User: The target is a type II toxin-antitoxin system RelE/ParE family toxin from Sphingobacteriaceae.

Target sequence: MKNYVLIFREKAIVDLEEIEFYYDQISAKITNQFFAELRDSLNIIEHEPYLFQVRYKQIKIAPMQKFPYGIHYKILNDKISILRVLHFKRFYKR

Starting antibody Fv, numbered sequentially along each chain: VH: QVQLVQSGAEVKKPGSSVKVSCKASGGSKFLYVDSWVRQAPGQGLEYLGWIFPLYDETKYNEKFKGRVTITADKSTSTAYMELSSLRSEDTAVYYCARYLINTDKEKQDLYWGQGTMVTVSS VL: DVVMTQSPLSLPVTLGQPASISCRSSQSLVDSDGDSDLYWFQQRPGQSPRRLIYKASNRYSGVPDRFSGSGSGTDFTLKISRVEAEDVGVYYCMQALTEIFTFGQGTKLEIK

Here is the predicted structure of the unmutated complex.
Amino acid sequence: MKNYVLIFREKAIVDLEEIEFYYDQISAKITNQFFAELRDSLNIIEHEPYLFQVRYKQIKIAPMQKFPYGIHYKILNDKISILRVLHFKRFYKR
Amino acid sequence: QVQLVQSGAEVKKPGSSVKVSCKASGGSKFLYVDSWVRQAPGQGLEYLGWIFPLYDETKYNEKFKGRVTITADKSTSTAYMELSSLRSEDTAVYYCARYLINTDKEKQDLYWGQGTMVTVSS
Amino acid sequence: DVVMTQSPLSLPVTLGQPASISCRSSQSLVDSDGDSDLYWFQQRPGQSPRRLIYKASNRYSGVPDRFSGSGSGTDFTLKISRVEAEDVGVYYCMQALTEIFTFGQGTKLEIK
Repeated sequence: MKNYVLIFREKAIVDLEEIEFYYDQISAKITNQFFAELRDSLNIIEHEPYLFQVRYKQIKIAPMQKFPYGIHYKILNDKISILRVLHFKRFYKR
Repeated sequence: QVQLVQSGAEVKKPGSSVKVSCKASGGSKFLYVDSWVRQAPGQGLEYLGWIFPLYDETKYNEKFKGRVTITADKSTSTAYMELSSLRSEDTAVYYCARYLINTDKEKQDLYWGQGTMVTVSS
Repeated sequence: DVVMTQSPLSLPVTLGQPASISCRSSQSLVDSDGDSDLYWFQQRPGQSPRRLIYKASNRYSGVPDRFSGSGSGTDFTLKISRVEAEDVGVYYCMQALTEIFTFGQGTKLEIK
């Protein structure tokens, strides 16, 4: 297996902070569940980075299972860059 | 801003254990690494290890492996460092410090707690 | 382990004069992006360490411009162009290239 370095882009950090704030207004339990699934999704990306199809501009999207978010990432050499974590409705711009 | 508040000073006997807490206010509960550094009197800084709550992952300086345990409670935003089998040379100020996960940002913001004096004497 | 070596360990300086602190690492600190993962901290007497410089040469917000960092790879320098009374303390370099960070021994800056 190839070892990749997983790096978060600044916009992905902001996305995650906004999501954390949003779910904290509902309950801490839901926030914890979101980040547990995020961890699991990031582990899949790290070990199987080519599992998901390229969707646009060499960007792959890994859908989360229980939350309506996609993890947008790209692979360059030995790095996996997490670009955005976006709600599915926000992603589909016209 | 992230603020880190540590538990109070402790006086311990050799062979016992100490557990220092570090409560964070502000910032993400998931996107920071909680790390621990100590400073013996008149000495420099020494890194003990860290915990990353997002991955439930810990890493220890091999010098302390087997004696140090680092844990975190996400619900209270509190990290803990426990050092066992205390010796007189473990007398030091223990600092918690936080930094953001691996990112393409050019700066690592490292936020420090106020420190906790642990004195080990017979 | 990456060994960080500072010199001098003690630095008496006349108020208003420049100060220079050297830091060397046992191996290159250049990361995959070409940045040197070298950081400088200041610890004033009785206080926790405080951030000064990130990635060898970049000042954190709120750090006076009399502080500057330079160098890459294995050799790094922190300079204070005109030392002020508030600059008294111990200065540490730290590498963040490896999973466990390591510090230099510290340089104690004093006003003579």

Reply: Every structure and binding outcome here is predicted, not measured.

User: VH L31 rests against target I13 and L16. What does L31I do?

Reply: It is predicted to be deleterious, so the starting design remains the incumbent. Isoleucine keeps target I13 but trades L16 for E17. Branching nearer the backbone probably fits this hydrophobic patch of helix less well.

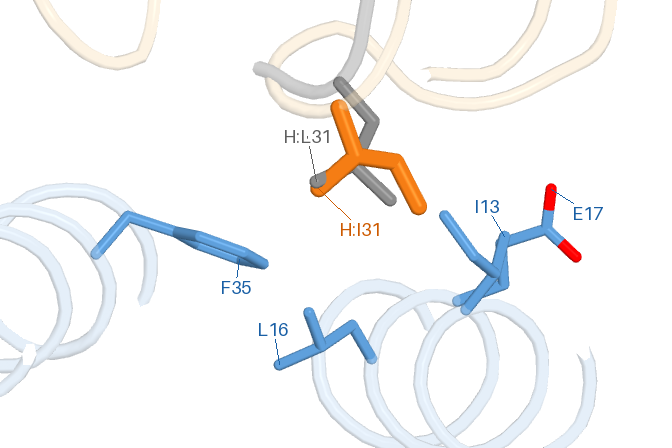
VH L31I beside target I13, L16, E17 and F35, with the old side chain gray, the new one orange and target residues blue. The close-ups each come from a single predicted structure, whose polar contacts are dashed; the description keeps to bonds found in a majority of the models.

User: Next door in CDR-H1, VH F30 lies against target E20, T31, N32 and F35. How does F30P fare?

Reply: It is a far poorer predicted binder. No reliable binding pose emerges, so there are no new contacts to read. Proline removes the aromatic ring and constrains the backbone, and either could matter.

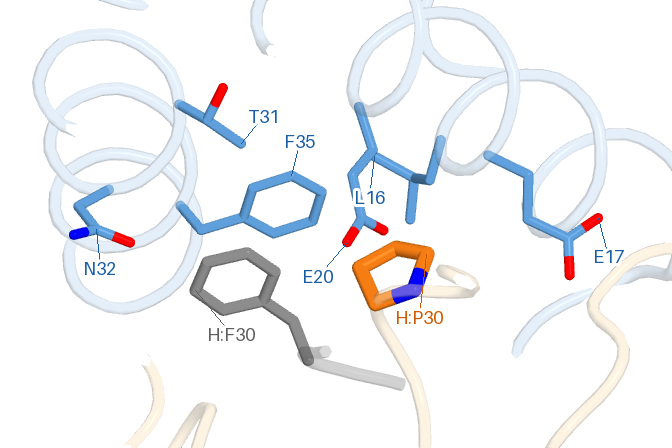
VH F30P laid onto the earlier design's pose, near target E20, T31, N32 and F35.

User: In CDR-H2, VH L54 touches target F35. What about L54F?

Reply: That replacement is computed to be strongly unfavorable. The antibody cannot be placed with confidence, so crowding by the larger ring is only a guess.

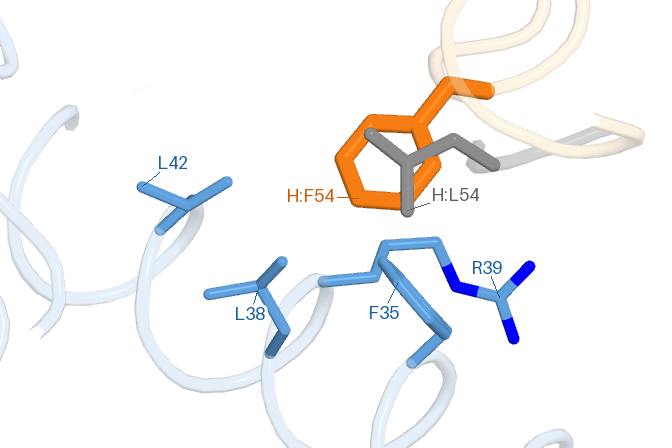
VH L54F with target F35, L38, R39 and L42.

User: Neither VH D34 in CDR-H1 nor VH Q108 in CDR-H3 touches the target steadily. What happens with D34N and Q108I together?

Reply: The pair is predicted to be beneficial, and this candidate becomes the incumbent. Neither new residue makes steady contact either. Elsewhere, VH E106 gains a salt bridge to target K79, while VH L54 leaves target F35. An indirect effect on loop shape is plausible, but neither replacement can be credited alone.

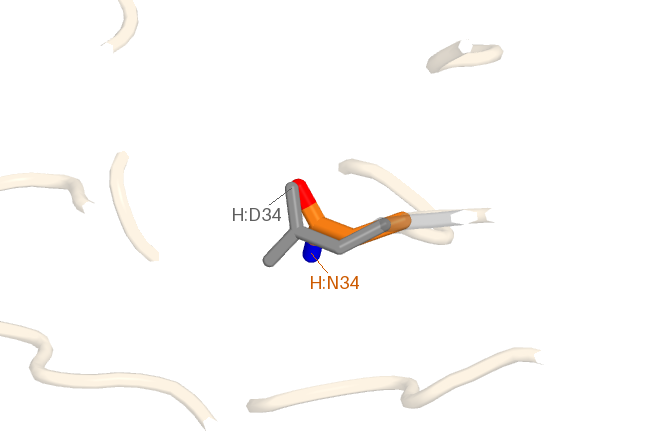
VH D34N, with no target residue near enough to draw.

User: VH S28 in CDR-H1 hydrogen-bonds to target E20. How does S28R compare?

Reply: It is predicted to be highly deleterious. Although arginine could in principle pair with glutamate, no dependable pose results. The site may need a short polar side chain.

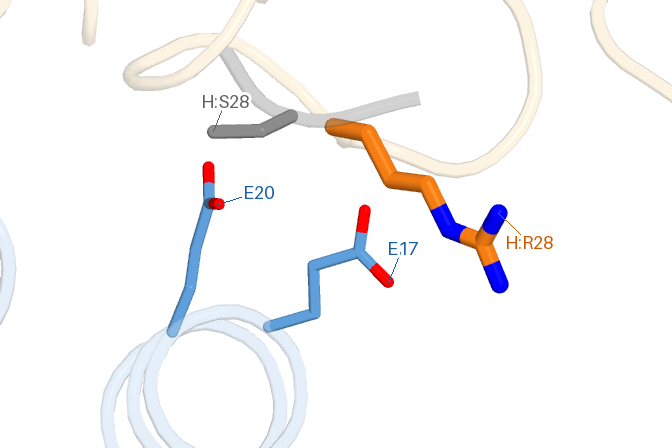
VH S28R near target E17 and E20.

User: VH N102 in CDR-H3 touches target I7 and shares a backbone hydrogen bond with target F8. What does N102K give?

Reply: A better predicted binder, and the new incumbent. Lysine keeps both contacts and also reaches target V5. Its long methylene stretch probably covers more of this hydrophobic strand. The gain comes even though VH D104 now sits near the like charge of target E10.

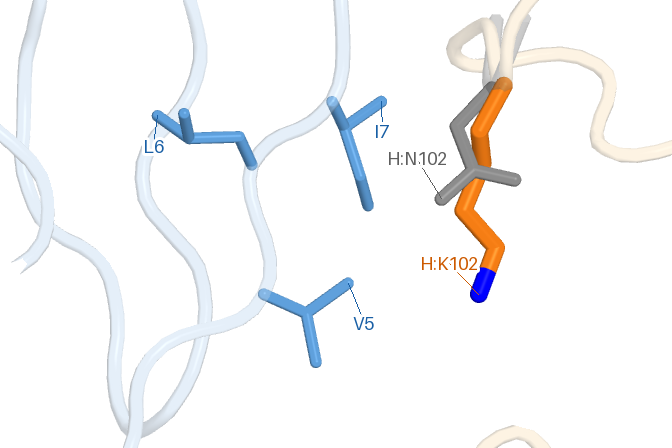
VH N102K alongside target V5, L6 and I7.

User: VH Y55 in CDR-H2 leans on target R39 and L42, while VL S32 in CDR-L1 has no steady contact. What about VH Y55N with VL S32G?

Reply: Together they are computed to be very unfavorable. Asparagine retains target R39 but not L42. VH L54 regains target F35, but VH K29 loses its salt bridge to target E20, VH L31 loses target I13, and VH K102 loses target V5. The missing ring is the likelier cause, though this candidate does not isolate it.

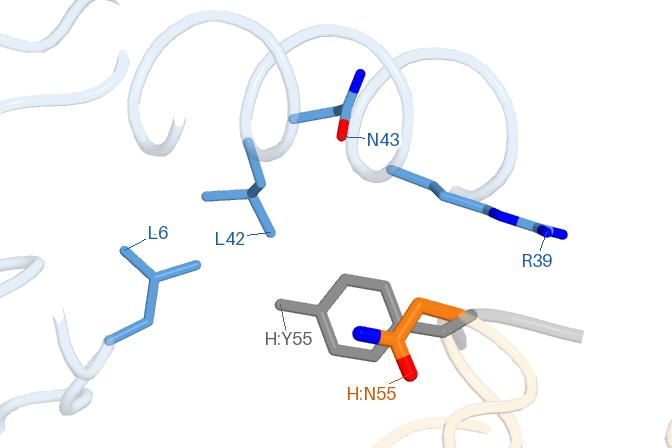
VH Y55N among target L6, R39, L42 and N43.

User: VH F30 still contacts target E20, T31, N32 and F35. How does F30R do?

Reply: It makes a much poorer predicted binder. Arginine forms a salt bridge to target E20, hydrogen-bonds to N32 and still touches T31 and F35. However, VH K29 loses its own bridge to target E20, and VH K102 slips off target V5. The new polar contacts apparently cannot replace aromatic packing.

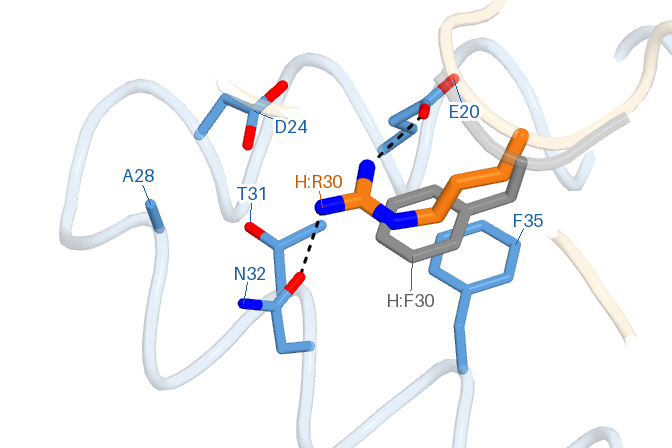
VH F30R with target E20, T31, N32 and F35.

User: In CDR-H3, VH L100 touches target I13. VH D104 bonds backbone to backbone with target F8, lies against R9 and sits near E10. What do L100V and D104G do together?

Reply: They are predicted to be deleterious. Valine only grazes target I13, and glycine scarcely meets target F8. VH K102 loses target V5, although VH L54 recovers target F35. Both replacements shrink the contact surface, and glycine may loosen the loop, so either could be responsible.

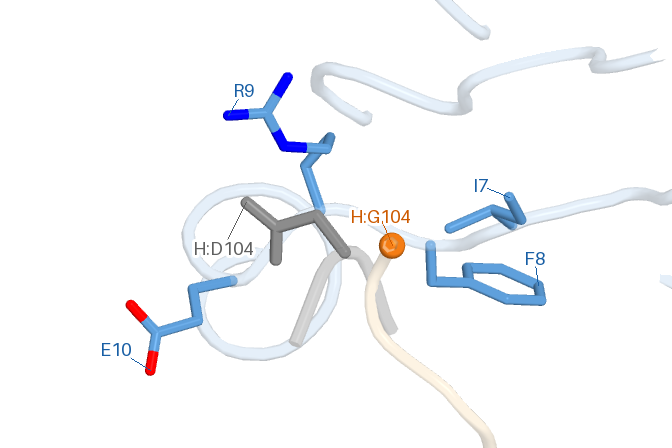
VH D104G beside target I7, F8, R9 and E10.

User: VH I101 sits against target F8, while VH K102 covers target V5 and I7 and bonds to the F8 backbone. What about I101F plus K102L?

Reply: This candidate is computed to be unfavorable. Phenylalanine finds no lasting contact, and leucine keeps only the backbone bond. VH Y55 also loses target L42, while VH D104 moves clear of target E10. Shape and reach seem to matter more here than hydrophobicity alone, though the two effects cannot be separated.

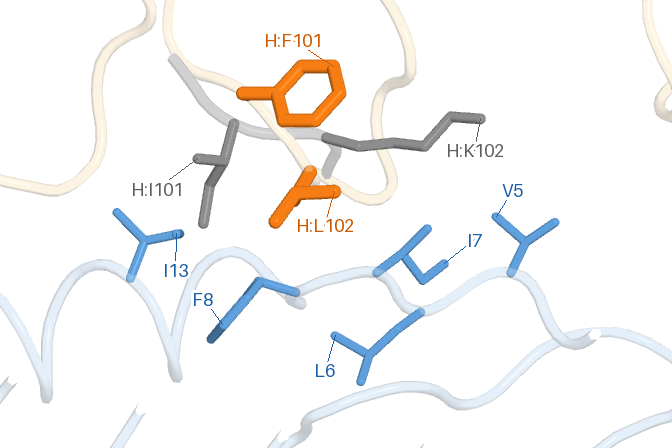
VH I101F and K102L near target V5, I7, F8 and I13.

User: VH Y55 contacts target R39 and L42 in the incumbent. What does Y55D do?

Reply: It is predicted to be severely deleterious. Aspartate touches target R39 without forming a salt bridge and misses L42. VH D56 loses its bridge to target R39, and VH K102 leaves target V5 and I7, though VH L54 regains target F35. A second acid near that arginine seems a poor substitute for tyrosine's broad surface.

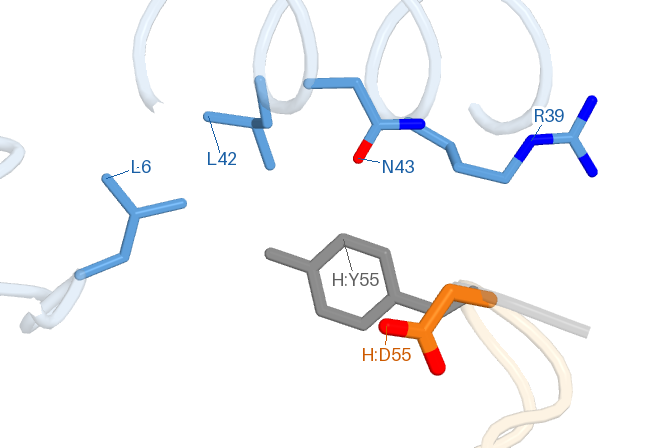
VH Y55D with target L6, R39, L42 and N43.

User: VH F30 meets target E20, T31, N32 and F35, and VH D104 engages target F8 and R9. How do F30M and D104I fare together?

Reply: The result is a far poorer predicted binder. Methionine holds only target F35, and isoleucine touches target R9 without the backbone bond to F8. VH L54 gains a backbone hydrogen bond to target R39, but VH L31 loses target I13, and VH K102 loses target V5 and I7. Both replacements plausibly contribute.

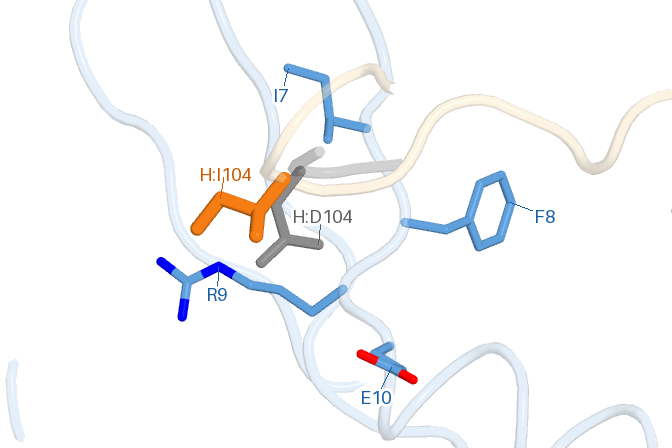
VH D104I next to target I7, F8, R9 and E10.

User: VH E106 in CDR-H3 forms a salt bridge with target K79. What about E106N?

Reply: It is computed to be favorable and joins the incumbent. Asparagine has no steady target contact, so that bridge is gone, but VH D104 no longer sits close to target E10. Relief of that repulsion may help, and VL D33 still pairs with target K79. The contacts explain this result only in part.

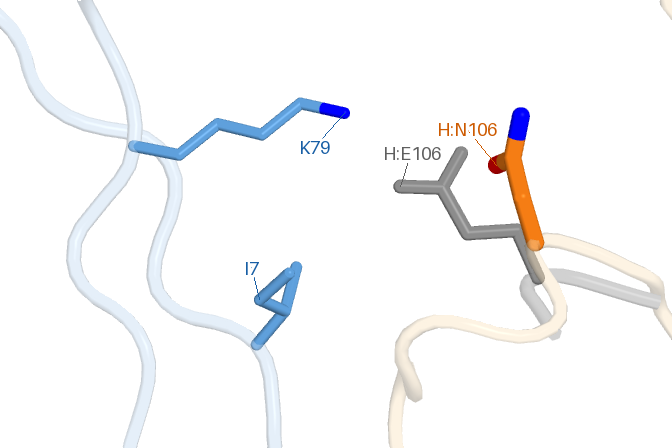
VH E106N near target I7 and K79.

User: VH S28 retains its hydrogen bond to target E20. How does S28H compare?

Reply: It is computed to be markedly unfavorable. Histidine rests on target E17 instead of bonding to E20, and VH Y55 loses target L42. As with arginine, a larger side chain seems unable to reproduce serine's short-range bond.

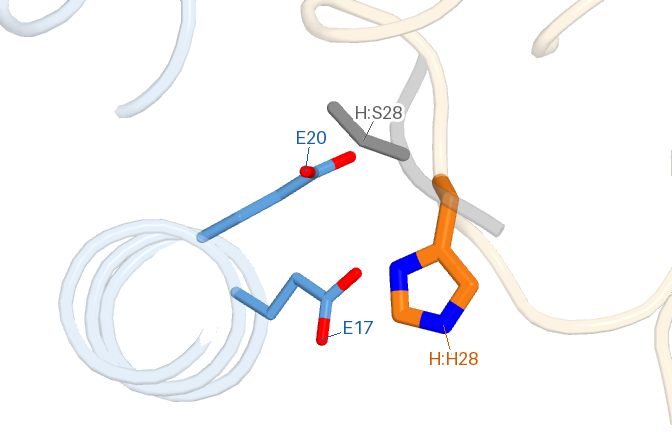
VH S28H beside target E17 and E20.

User: And VH Y55G, where the tyrosine lies against target R39 and L42?

Reply: That is predicted to be strongly deleterious. Glycine only brushes target R39. VH I101 gains target I13, but VH K29 loses its bridge to target E20, and VH K102 loses target V5 and I7. Together with the asparagine and aspartate candidates, this suggests that the ring helps seat the wider interface.

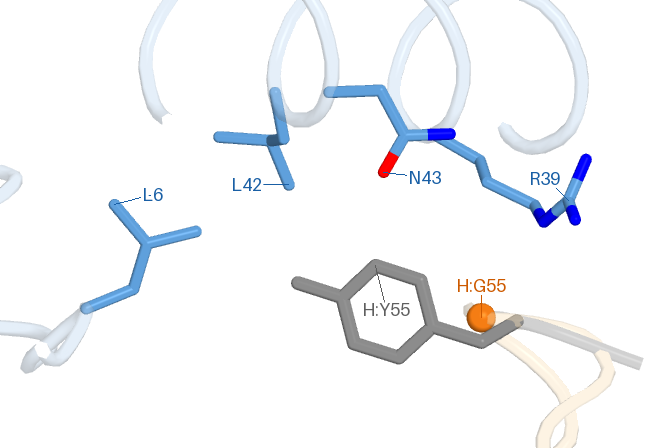
VH Y55G among target L6, R39, L42 and N43.

User: Which design comes out best overall?

Reply: The one carrying VH D34N, N102K, E106N and Q108I, with VL unchanged. It is a far better predicted binder than the start, and its interface is modelled with confidence.

Final design: VH: QVQLVQSGAEVKKPGSSVKVSCKASGGSKFLYVNSWVRQAPGQGLEYLGWIFPLYDETKYNEKFKGRVTITADKSTSTAYMELSSLRSEDTAVYYCARYLIKTDKNKIDLYWGQGTMVTVSS VL: DVVMTQSPLSLPVTLGQPASISCRSSQSLVDSDGDSDLYWFQQRPGQSPRRLIYKASNRYSGVPDRFSGSGSGTDFTLKISRVEAEDVGVYYCMQALTEIFTFGQGTKLEIK

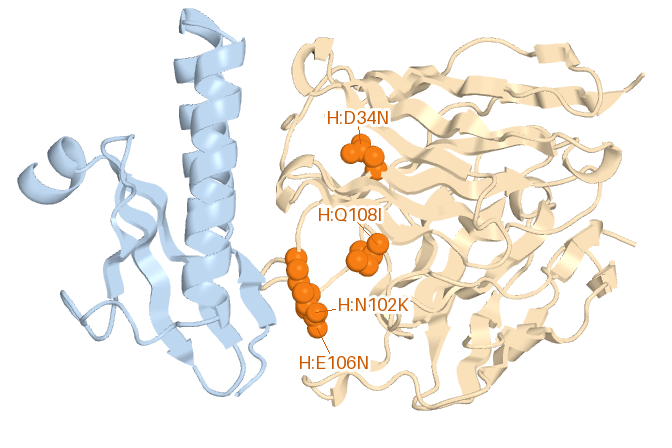
The whole final complex, with the target pale blue, the binder pale orange and side chains that differ from the start as orange spheres.

User: What does this target want from a binder?

Reply: Against the target's helices, the predictions favor a small hydrogen-bonding side chain at VH 28 for target E20, an aromatic ring at VH 30 for the patch around target F35, and leucine at VH 31 for target I13 and L16. They also favor tyrosine at VH 55, spanning target R39 and L42.

Along the target's strand, they favor a long lysine at VH 102 over target V5 and I7. Backbone bonds from VH 102 and 104 to target F8, and packing by VH I101 on that residue, accompany the best design. So do salt bridges from VH K29 to target E20 and D24, VH D56 to target R39, VH D104 to target R9 and VL D33 to target K79, though none is tested alone. At VH 106, neutral asparagine is preferred to glutamate.

The predictions argue against bulk at VH 28 or 54, against removing the ring at VH 30 or 55, and against trading that packing for a charge merely because an opposite charge is nearby.